The binder covers a surface of Amedibacillus dolichus dihydrofolate reductase made of two helices and the loops beside them, where leucine and aromatic side chains lie among many charged ones. It is a 90-residue minibinder that meets this surface with three strands, its first helix and some loops. All structures and outcomes described here are computed, and none comes from an experiment.

Target sequence: MIAMIVAVDKNGLIGNKNRLPWHCPEDLKHFYRTIKNHELLMGKRTFDSIRLKDNVVHVVTHQTIKEQDNIRICTDLSAFLKQWQTSEKTLFVCGGASIYQQAFPFCSEAYVSVIDGEYQGDCYLPPMDFSLFQQKQKIPMNGFVLYHFKDRR

Starting binder, which is the first lead: MSLEELVRERLREFLSLVANEPGPSLPVFFDLEDEDGNSYILIAEAEAVAEEGGIIEYNAAVYLFDDDDDDDNDEPLHTLPLTVRVRLSN

Predicted structure:
């Protein structure tokens, strides 16, 4: 099963110069708790911009990465996503924009944090048709609103 | 050992394990248990402010959250501004 997890501002902004545009430790706590004990999928830029030690992380790249027991390179993203789509385990897609765009058709769940305020940046979530999903939860949090979507199927 | 000293030590140890390449800023996440058995989620935003002679200096804004709540309360139990110096392994 594949789930997407993402934080945006009201304009769909997700990043600025490989950094988060906002300061919201409460959303970072939500991210950490949500992905705990699950495998992750991300691009190289996202991989370089966060530090996690306890998750298996699949990195979509053609670049060389220093090998570690929990780090795996993904070179055939389409085949990887298709395999995980039918798995009993959960894979969390953590970005960036290109990885979200390619993975979205395979996702059966999405966790979307809408961060309070309006920010400046250079990276936006690609257009996505959430009409394929049912909104299961909308939870006001400190500094953001959390939406949980599930595939209608 | 004070909570701040414990946090600084654990943050330095964590950054030493993952800081194979100097970087501008990173979110850092790990579990923390103090000497009294209290459990926290540690969230930090660490920014590299100096690099010299294989040592990176980080300024970190550290937030300690309760690890065992039901997510109805997002406020940190503690907020700690820290400076941490890390020697690159290689």
């Amino acid at each position: 099963m594949i789930a997407m997890i993402v934080a945006v501002d009201k304009n769909g902004l997700i990043g600025n110069k490989n950094r988060l545009p906002w300061h919201c430790p409460e959303d970072l706590k939500h991210f950490y708790r949500t992905i705990k004990n699950h495998e992750l999928l991300m691009g190289k830029r996202t991989f370089d911009s966060i530090r996690l030690k306890d998750n298996v992380v699949h990195v979509v790249t053609h670049q060389t990465i220093k090998e570690q027991d929990n780090i795996r390179i993904c070179t055939d993203l389409s085949a990887f996503l298709k395999q995980w789509q039918t798995s009993e385990k959960t894979l969390f897609v953590c970005g960036g924009a290109s990885i979200y765009q390619q993975a979205f058709p395979f996702c059966s769940e999405a966790y979307v944090s809408v961060i309070d305020g309006e920010y400046q940046g250079d990276c936006y979530l690609p257009p996505m048709d959430f009409s394929l999903f049912q909104q299961k939860q909308k939870i006001p949090m400190n500094g953001f609103v959390l939406y949980h979507f599930k595939d209608r199927r | 050992m004070s909570l701040e000293e414990l946090v600084r030590e654990r943050l330095r140890e964590f950054l030493s394990l993952v800081a194979n390449e100097p970087g501008p800023s990173l979110p850092v996440f790990f579990d923390l248990e103090d000497e009294d058995g209290n459990s926290y989620i540690l969230i930090a935003e660490a920014e590299a402010v100096a690099e010299e002679g294989g040592i990176i200096e980080y300024n970190a804004a550290v937030y300690l959250f309760d690890d065992d709540d039901d997510d109805d309360n997002d406020e940190p139990l503690h907020t700690l501004p820290l400076t941490v110096r890390v020697r690159l392994s290689n």

The first variant is E45R/D74E. Glu45, on the binder's second strand, hydrogen bonds to target His23 and rests against Leu28, while binder loop residue Asp74 contacts target Glu26. The modelled interface deteriorates. Arg45 only grazes target Leu20, Trp22 and His23, and new salt bridges, including one from Glu74 to target Lys29, apparently fail to make up for the lost contacts.

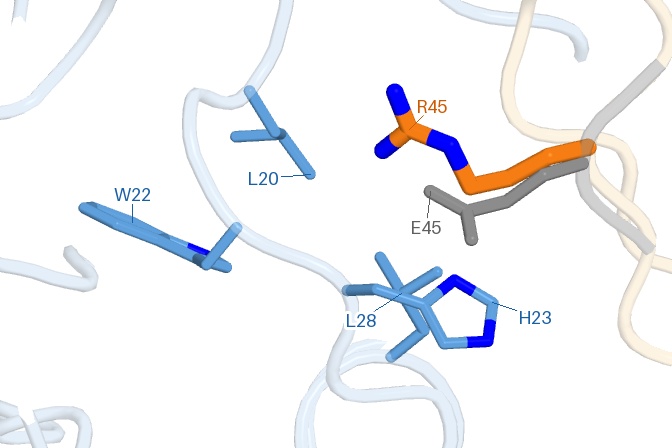
E45R is shown with the old side chain in gray, the new one in orange, and target Leu20, Trp22, His23 and Leu28 in blue. Throughout, dashed lines are the polar contacts of just the one model drawn; the description keeps to bonds found in a majority of the models.

E47Y/Y63W/F65L/D71A alters the third strand, where Tyr63 hydrogen bonds to target His23 and Phe65 covers target Pro25, Glu26 and Lys29. Binder Glu47 and Asp71 make only marginal contact. The calculation strongly disfavors this variant. Trp63 lacks the hydrogen bond, Leu65 reaches only Lys29, and the binder shifts, losing helix contacts with target Arg51 and Lys53. A poorer fit of the third strand may be responsible.

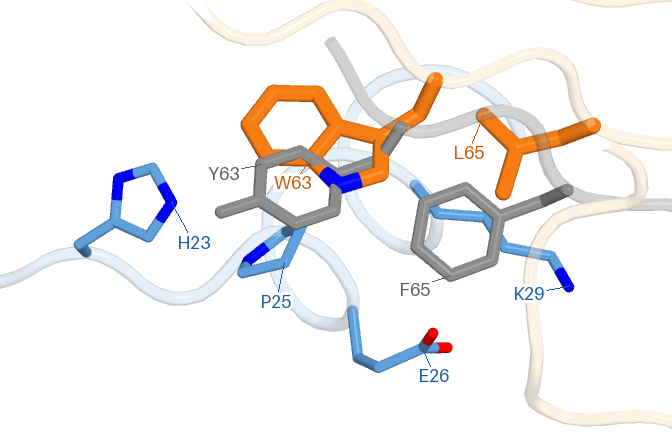
Y63W/F65L beside target His23, Pro25, Glu26 and Lys29.

N20W/V28N/F65Q/D71Y replaces the same Phe65, along with three residues that hardly reach the target. It is predicted to be highly deleterious, and no reliable binding mode emerges. Losing the ring over target Pro25 is a plausible cause, though the four mutations cannot be separated.

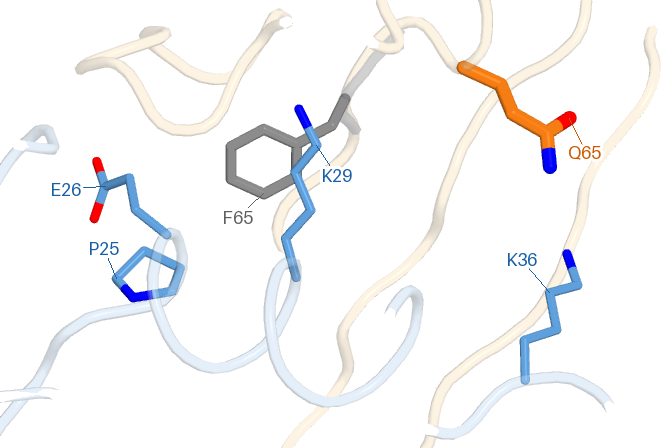
F65Q, with the variant superposed on the earlier pose, near target Pro25, Glu26, Lys29 and Lys36.

F29H/D31S changes the first strand. Binder Phe29 sits among target Leu28, Phe31, Tyr32 and Leu52, and binder Asp31 bonds to target Tyr32 and Lys36. The modelled interface deteriorates sharply, leaving the binder's placement uncertain. Histidine is probably too polar for that hydrophobic cluster.

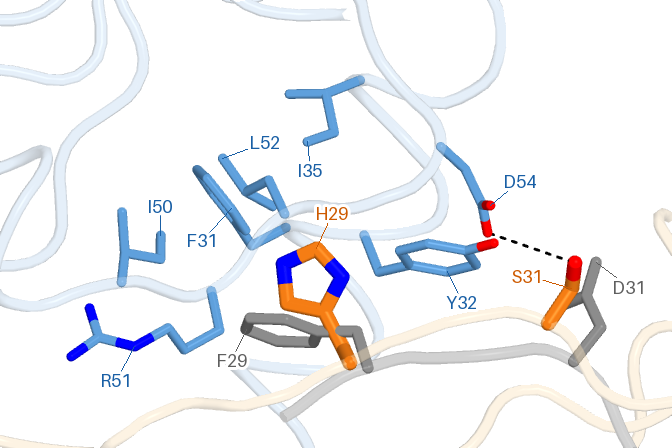
F29H/D31S among target residues including Phe31, Tyr32, Ile50 and Leu52.

In I43K/D66V/N73A/N90I, the one well-engaged residue is Ile43 on the second strand, which lies against target Leu28 and Lys29. The variant is heavily disfavored by the calculation, which cannot settle on a complex. A lysine here would put positive charge beside a leucine and another lysine, likely a poor match for both.

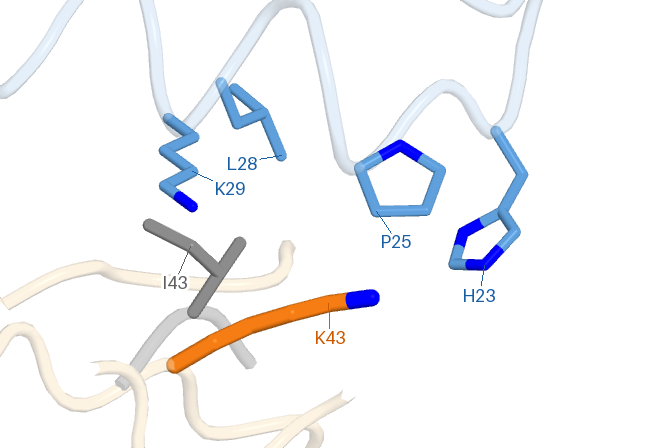
I43K next to target His23, Pro25, Leu28 and Lys29.

F14Y/F29T/D31E/F65Y revisits binder Phe29, Asp31 and Phe65 and adds helix residue Phe14, which leans on target Arg51 and Lys53. The predicted effect is severely deleterious. There is no dependable pose to inspect, but threonine seems too small and polar to replace a ring against target Phe31 and Tyr32.

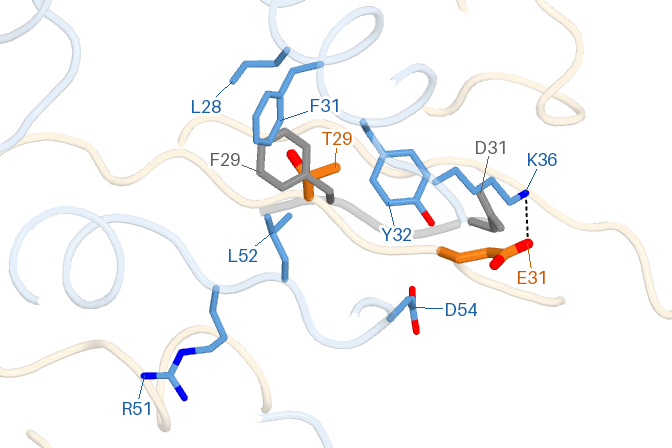
F29T/D31E with target residues including Leu28, Phe31, Tyr32 and Lys36.

F14H/V18R/L26A/I43V changes three binder residues that touch target Arg51, namely Phe14, Val18 and Leu26, and shortens Ile43 over target Leu28 and Lys29. The modelled interface improves, and this becomes the current lead. Arg18 lies against target Phe47 and hydrogen bonds to the backbone of Phe47 and Ile50, despite the nearby positive charge of Arg51. His14 keeps contact with target Lys53, Ala26 with Arg51, and Val43 meets Pro25 and Leu28. Binder Glu47 also gains a salt bridge to target Arg19. Arginine's longer reach may help, but the credit belongs to the whole set.

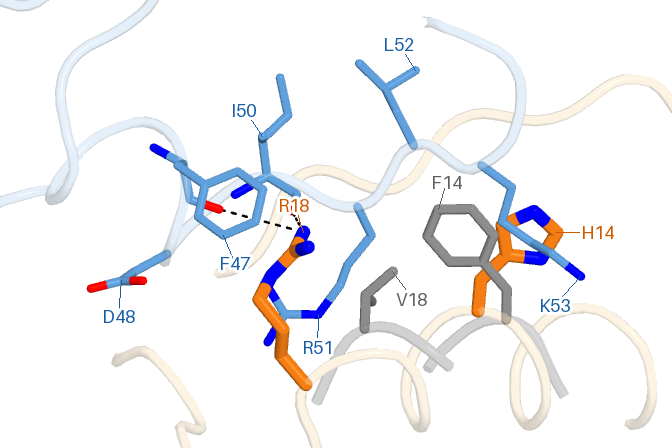
V18R/F14H, with the earlier binder superposed on the variant's pose, near target Phe47, Ile50, Arg51 and Lys53.

On that background comes L15I/V28R/Y58F/D69E. Binder Val28 rests on target Arg51, which Leu15 and Tyr58 merely brush, and Asp69 forms a salt bridge with target Arg33. The calculation disfavors the variant by a wide margin. Arg28 now sits against Arg51, Glu69 loses the bridge, and a backbone hydrogen bond between binder Phe29 and Arg51 disappears. Charge repulsion may be disturbing the first strand's pairing with the target.

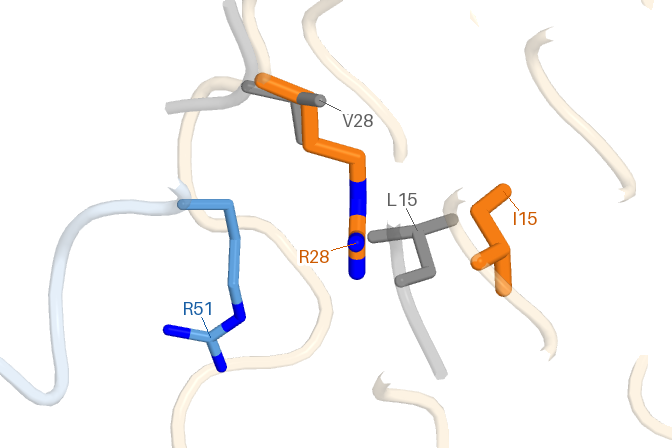
V28R/L15I around target Arg51.

E45Q/F65M removes the charge from the binder glutamate that bonds to target His23, and the ring that covers target Pro25, Glu26 and Lys29. The pair is predicted to be strongly deleterious, with no trustworthy docking arrangement. Both swaps look conservative, which suggests that the charge, the flat ring or both matter.

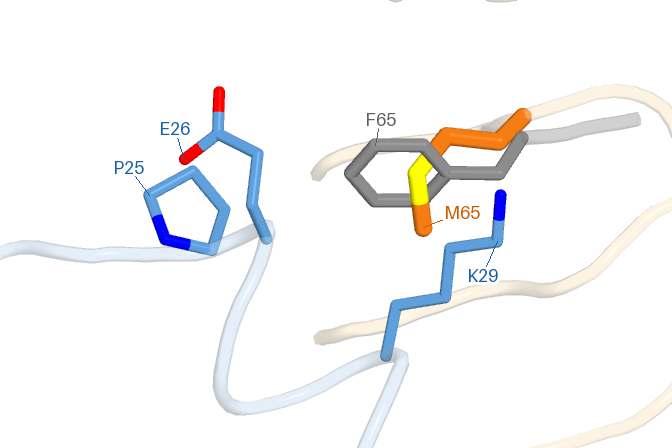
F65M, with the variant superposed on the earlier pose, beside target Pro25, Glu26 and Lys29.

D66S/E75R involves binder Asp66, which skims target Lys29, and Glu75, which has no consistent partner. The result is predicted to be neutral, so the current lead stays. Ser66 remains at the fringe and Arg75 just reaches target Asn142, probably too little contact to matter.

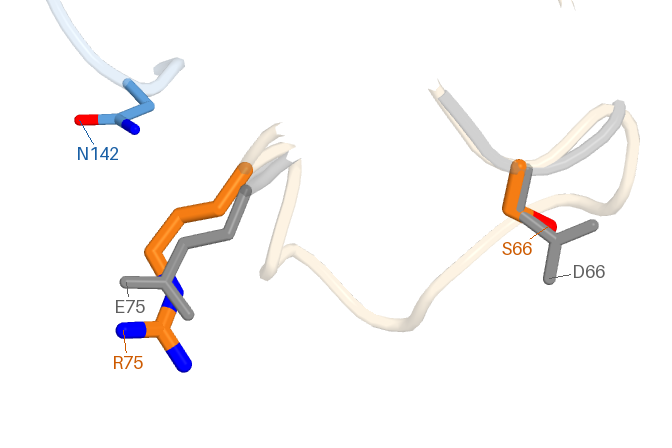
D66S/E75R with target Asn142.

R18L/S25E/A26F/E45N replaces Arg18, with its bonds to the target backbone, plus Ser25, Ala26 and Glu45, which contact target Arg19, Arg51 and His23 respectively. Here the modelled interface deteriorates. Glu25 gains a salt bridge to Arg19, but Leu18 retains only packing against Arg51, and Phe26 and Asn45 scarcely engage. Binder Pro27 and Phe29 both lose their backbone bonds to Arg51, which likely contributes.

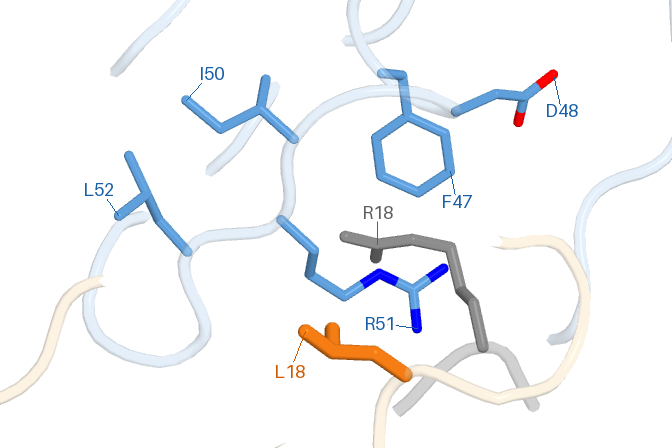
R18L near target Phe47, Asp48, Ile50, Arg51 and Leu52.

P22S/D74S changes two binder loops, where Pro22 grazes target Arg51 and Asp74 contacts target Glu26 and Asn142. The calculation neither favors nor disfavors it, and it is not kept. Ser22 hydrogen bonds to Arg51 and the backbone of target Asp48, while Ser74 largely lets go and binder Asp69 loses its salt bridge. The gains and losses may cancel.

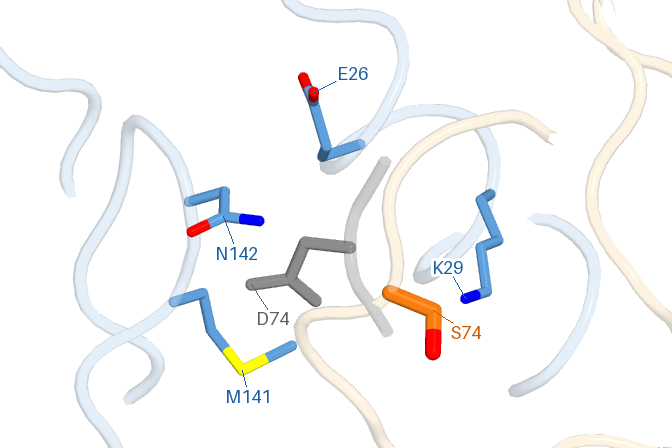
D74S beside target Glu26, Lys29, Met141 and Asn142.

In P27I/N73T, first-strand Pro27 starts with a backbone hydrogen bond to target Arg51, and loop residue Asn73 only brushes target Lys29. The pair is predicted to be beneficial and joins the current lead. Ile27 packs against target Leu20 and Leu28 and pairs with the backbone of both Ser49 and Arg51. Meanwhile binder Arg18 trades its backbone bonds for a salt bridge to target Asp48. Since Thr73 stays marginal, Ile27 is the likelier contributor: it offers a larger hydrophobic side chain and the backbone NH that proline lacks.

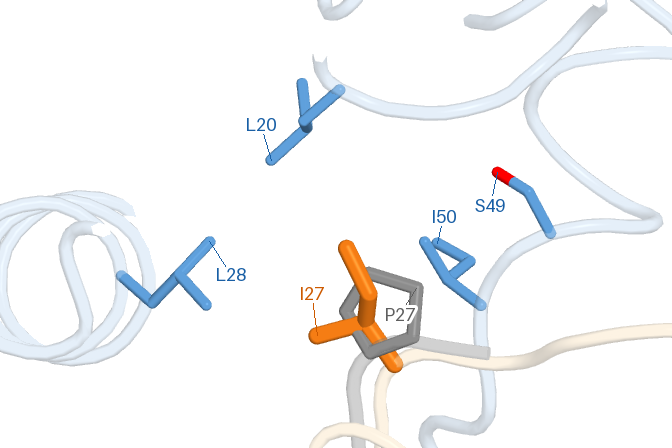
P27I among target Leu20, Leu28, Ser49 and Ile50.

F29Y/I41M/T73V/D74S alters Phe29 in the hydrophobic cluster, Ile41 over target Lys29, Tyr32 and Arg33, and two loop residues near target Lys29 and Glu26. The modelled interface is about as good as before, and the lead is retained. Tyr29 keeps most of the ring's contacts and Met41 still covers Tyr32 and Arg33, suggesting that similar side chains fit. Val73 picks up target Met141 as Ser74 loosens from Glu26.

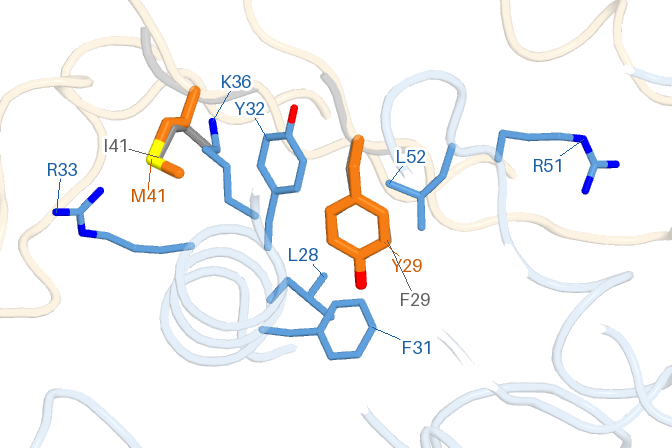
F29Y/I41M with target residues including Leu28, Phe31, Tyr32 and Arg33.

S25H/D31F replaces lightly engaged Ser25 and also Asp31, which contacts target Tyr32 and bridges to Lys36 but lies near the like-charged Asp54. The prediction is neutral, and neither mutation is carried forward. His25 rests on target Arg19, while the new phenylalanine makes little contact. Either the salt bridge is dispensable, or its loss is offset by the added packing and reduced repulsion.

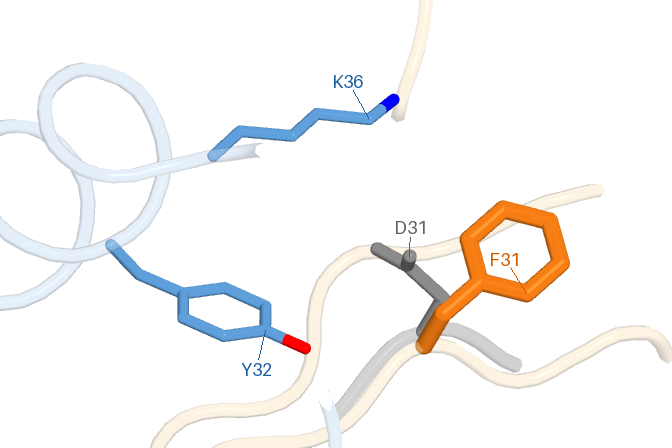
D31F next to target Tyr32 and Lys36.

L17T/F29I/V43Y/D66Q changes Phe29 and Val43, both against target Leu28, together with Leu17, which contacts target Lys53 and Gln68, and Asp66, bonded to target Arg33. The modelled interface deteriorates greatly. Ile29 keeps its backbone bond but no longer reaches target Phe31, Ile50 or Leu52, and Thr17 nearly disengages. Tyr43 still packs and Gln66 still bonds, so the missing ring at position 29 is a reasonable suspect.

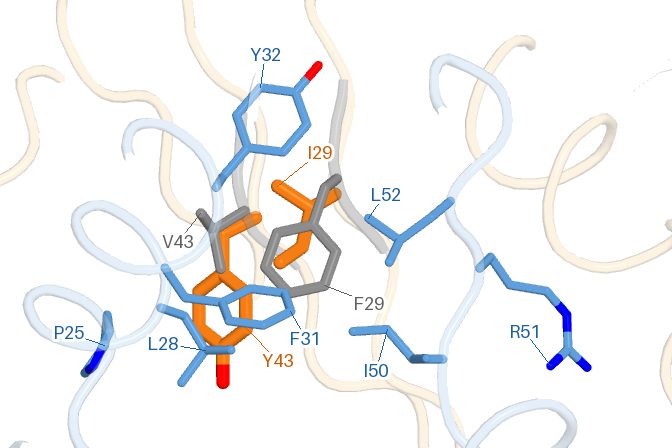
F29I/V43Y among target residues including Pro25, Leu28, Phe31 and Leu52.

R18Q/V28L swaps out Arg18, now contacting target Phe47, Asp48 and Arg51, and Val28, also on Arg51. It is predicted to be neutral, leaving the lead in place. The new leucine holds on to Arg51, whereas Gln18 gives up the arginine's contacts. Binder His14 and Ala19 gain packing that may compensate, so arginine appears replaceable in this setting.

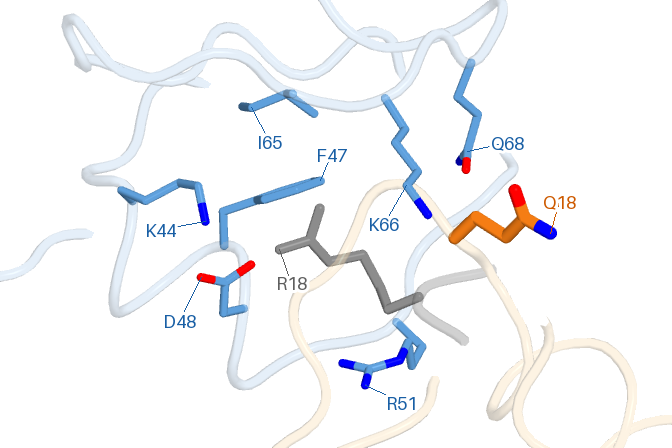
R18Q with target residues including Lys44, Phe47, Asp48 and Arg51.

L17E/P24N/F65Q/D69N mutates Leu17 on target Lys53, Pro24 near target Arg19, Phe65 over target Pro25, Glu26 and Lys29, and Asp69, which bonds to target Lys29 and Arg33. The calculation strongly disfavors it. Glu17 gains a salt bridge to Lys53 and Gln65 a hydrogen bond to Lys29, but Gln65 leaves Pro25 and Glu26, Asn69 detaches, and Asn24 stays marginal. The added polar bonds seem a poor exchange for the ring's packing and the loop's charge.

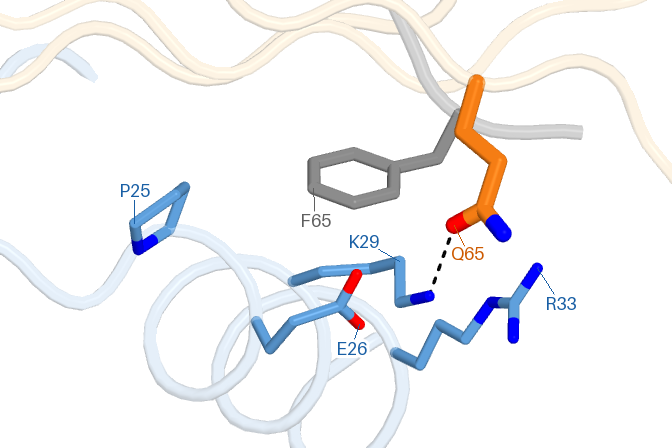
F65Q beside target Pro25, Glu26, Lys29 and Arg33.

The best design overall carries F14H/V18R/L26A/P27I/I43V/N73T. The calculation favors it greatly over the start and predicts its interface with confidence.

Final sequence: MSLEELVRERLREHLSLRANEPGPSAIVFFDLEDEDGNSYILVAEAEAVAEEGGIIEYNAAVYLFDDDDDDDTDEPLHTLPLTVRVRLSN

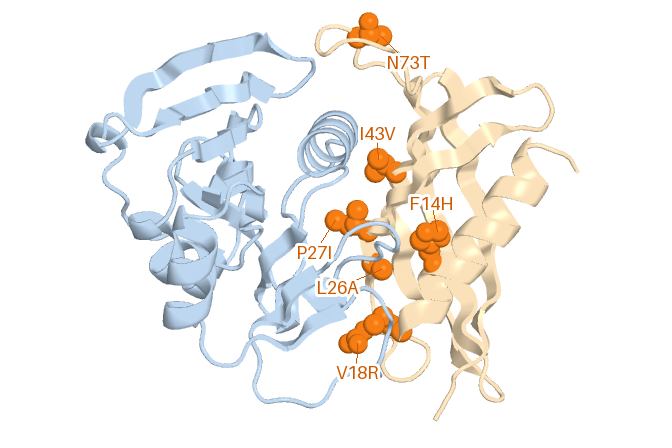
The whole final complex, with the target in pale blue, the binder in pale orange and side chains that differ from the start as orange spheres.

For this target, the predictions favor a first strand that pairs with the backbone of target Ser49 and Arg51 while presenting hydrophobic side chains. That means isoleucine at binder position 27 against target Leu20 and Leu28, and phenylalanine or tyrosine at 29 against target Leu28, Phe31, Tyr32 and Leu52. Across the rest of the sheet, they favor nonpolar residues at 41 and 43, Glu45 and Tyr63 bonded to target His23, and Phe65 over target Pro25. An acidic binder loop, including Asp69, complements target Lys29, Arg33 and Lys36. Binder Arg18 fits beside target Phe47, though glutamine is tolerated, and positions 22, 31, 74 and 75 show some latitude.

The disfavored variants point to what to avoid: histidine, threonine or isoleucine at binder position 29, positive charge at 28 or 43, and replacement of Glu45 or Phe65, even by similar residues. Because every variant combines mutations, these assignments are inferences. Taken together, they suggest preserving the backbone pairing and aromatic packing first, since extra salt bridges at the edge do not rescue predicted binding when those are lost.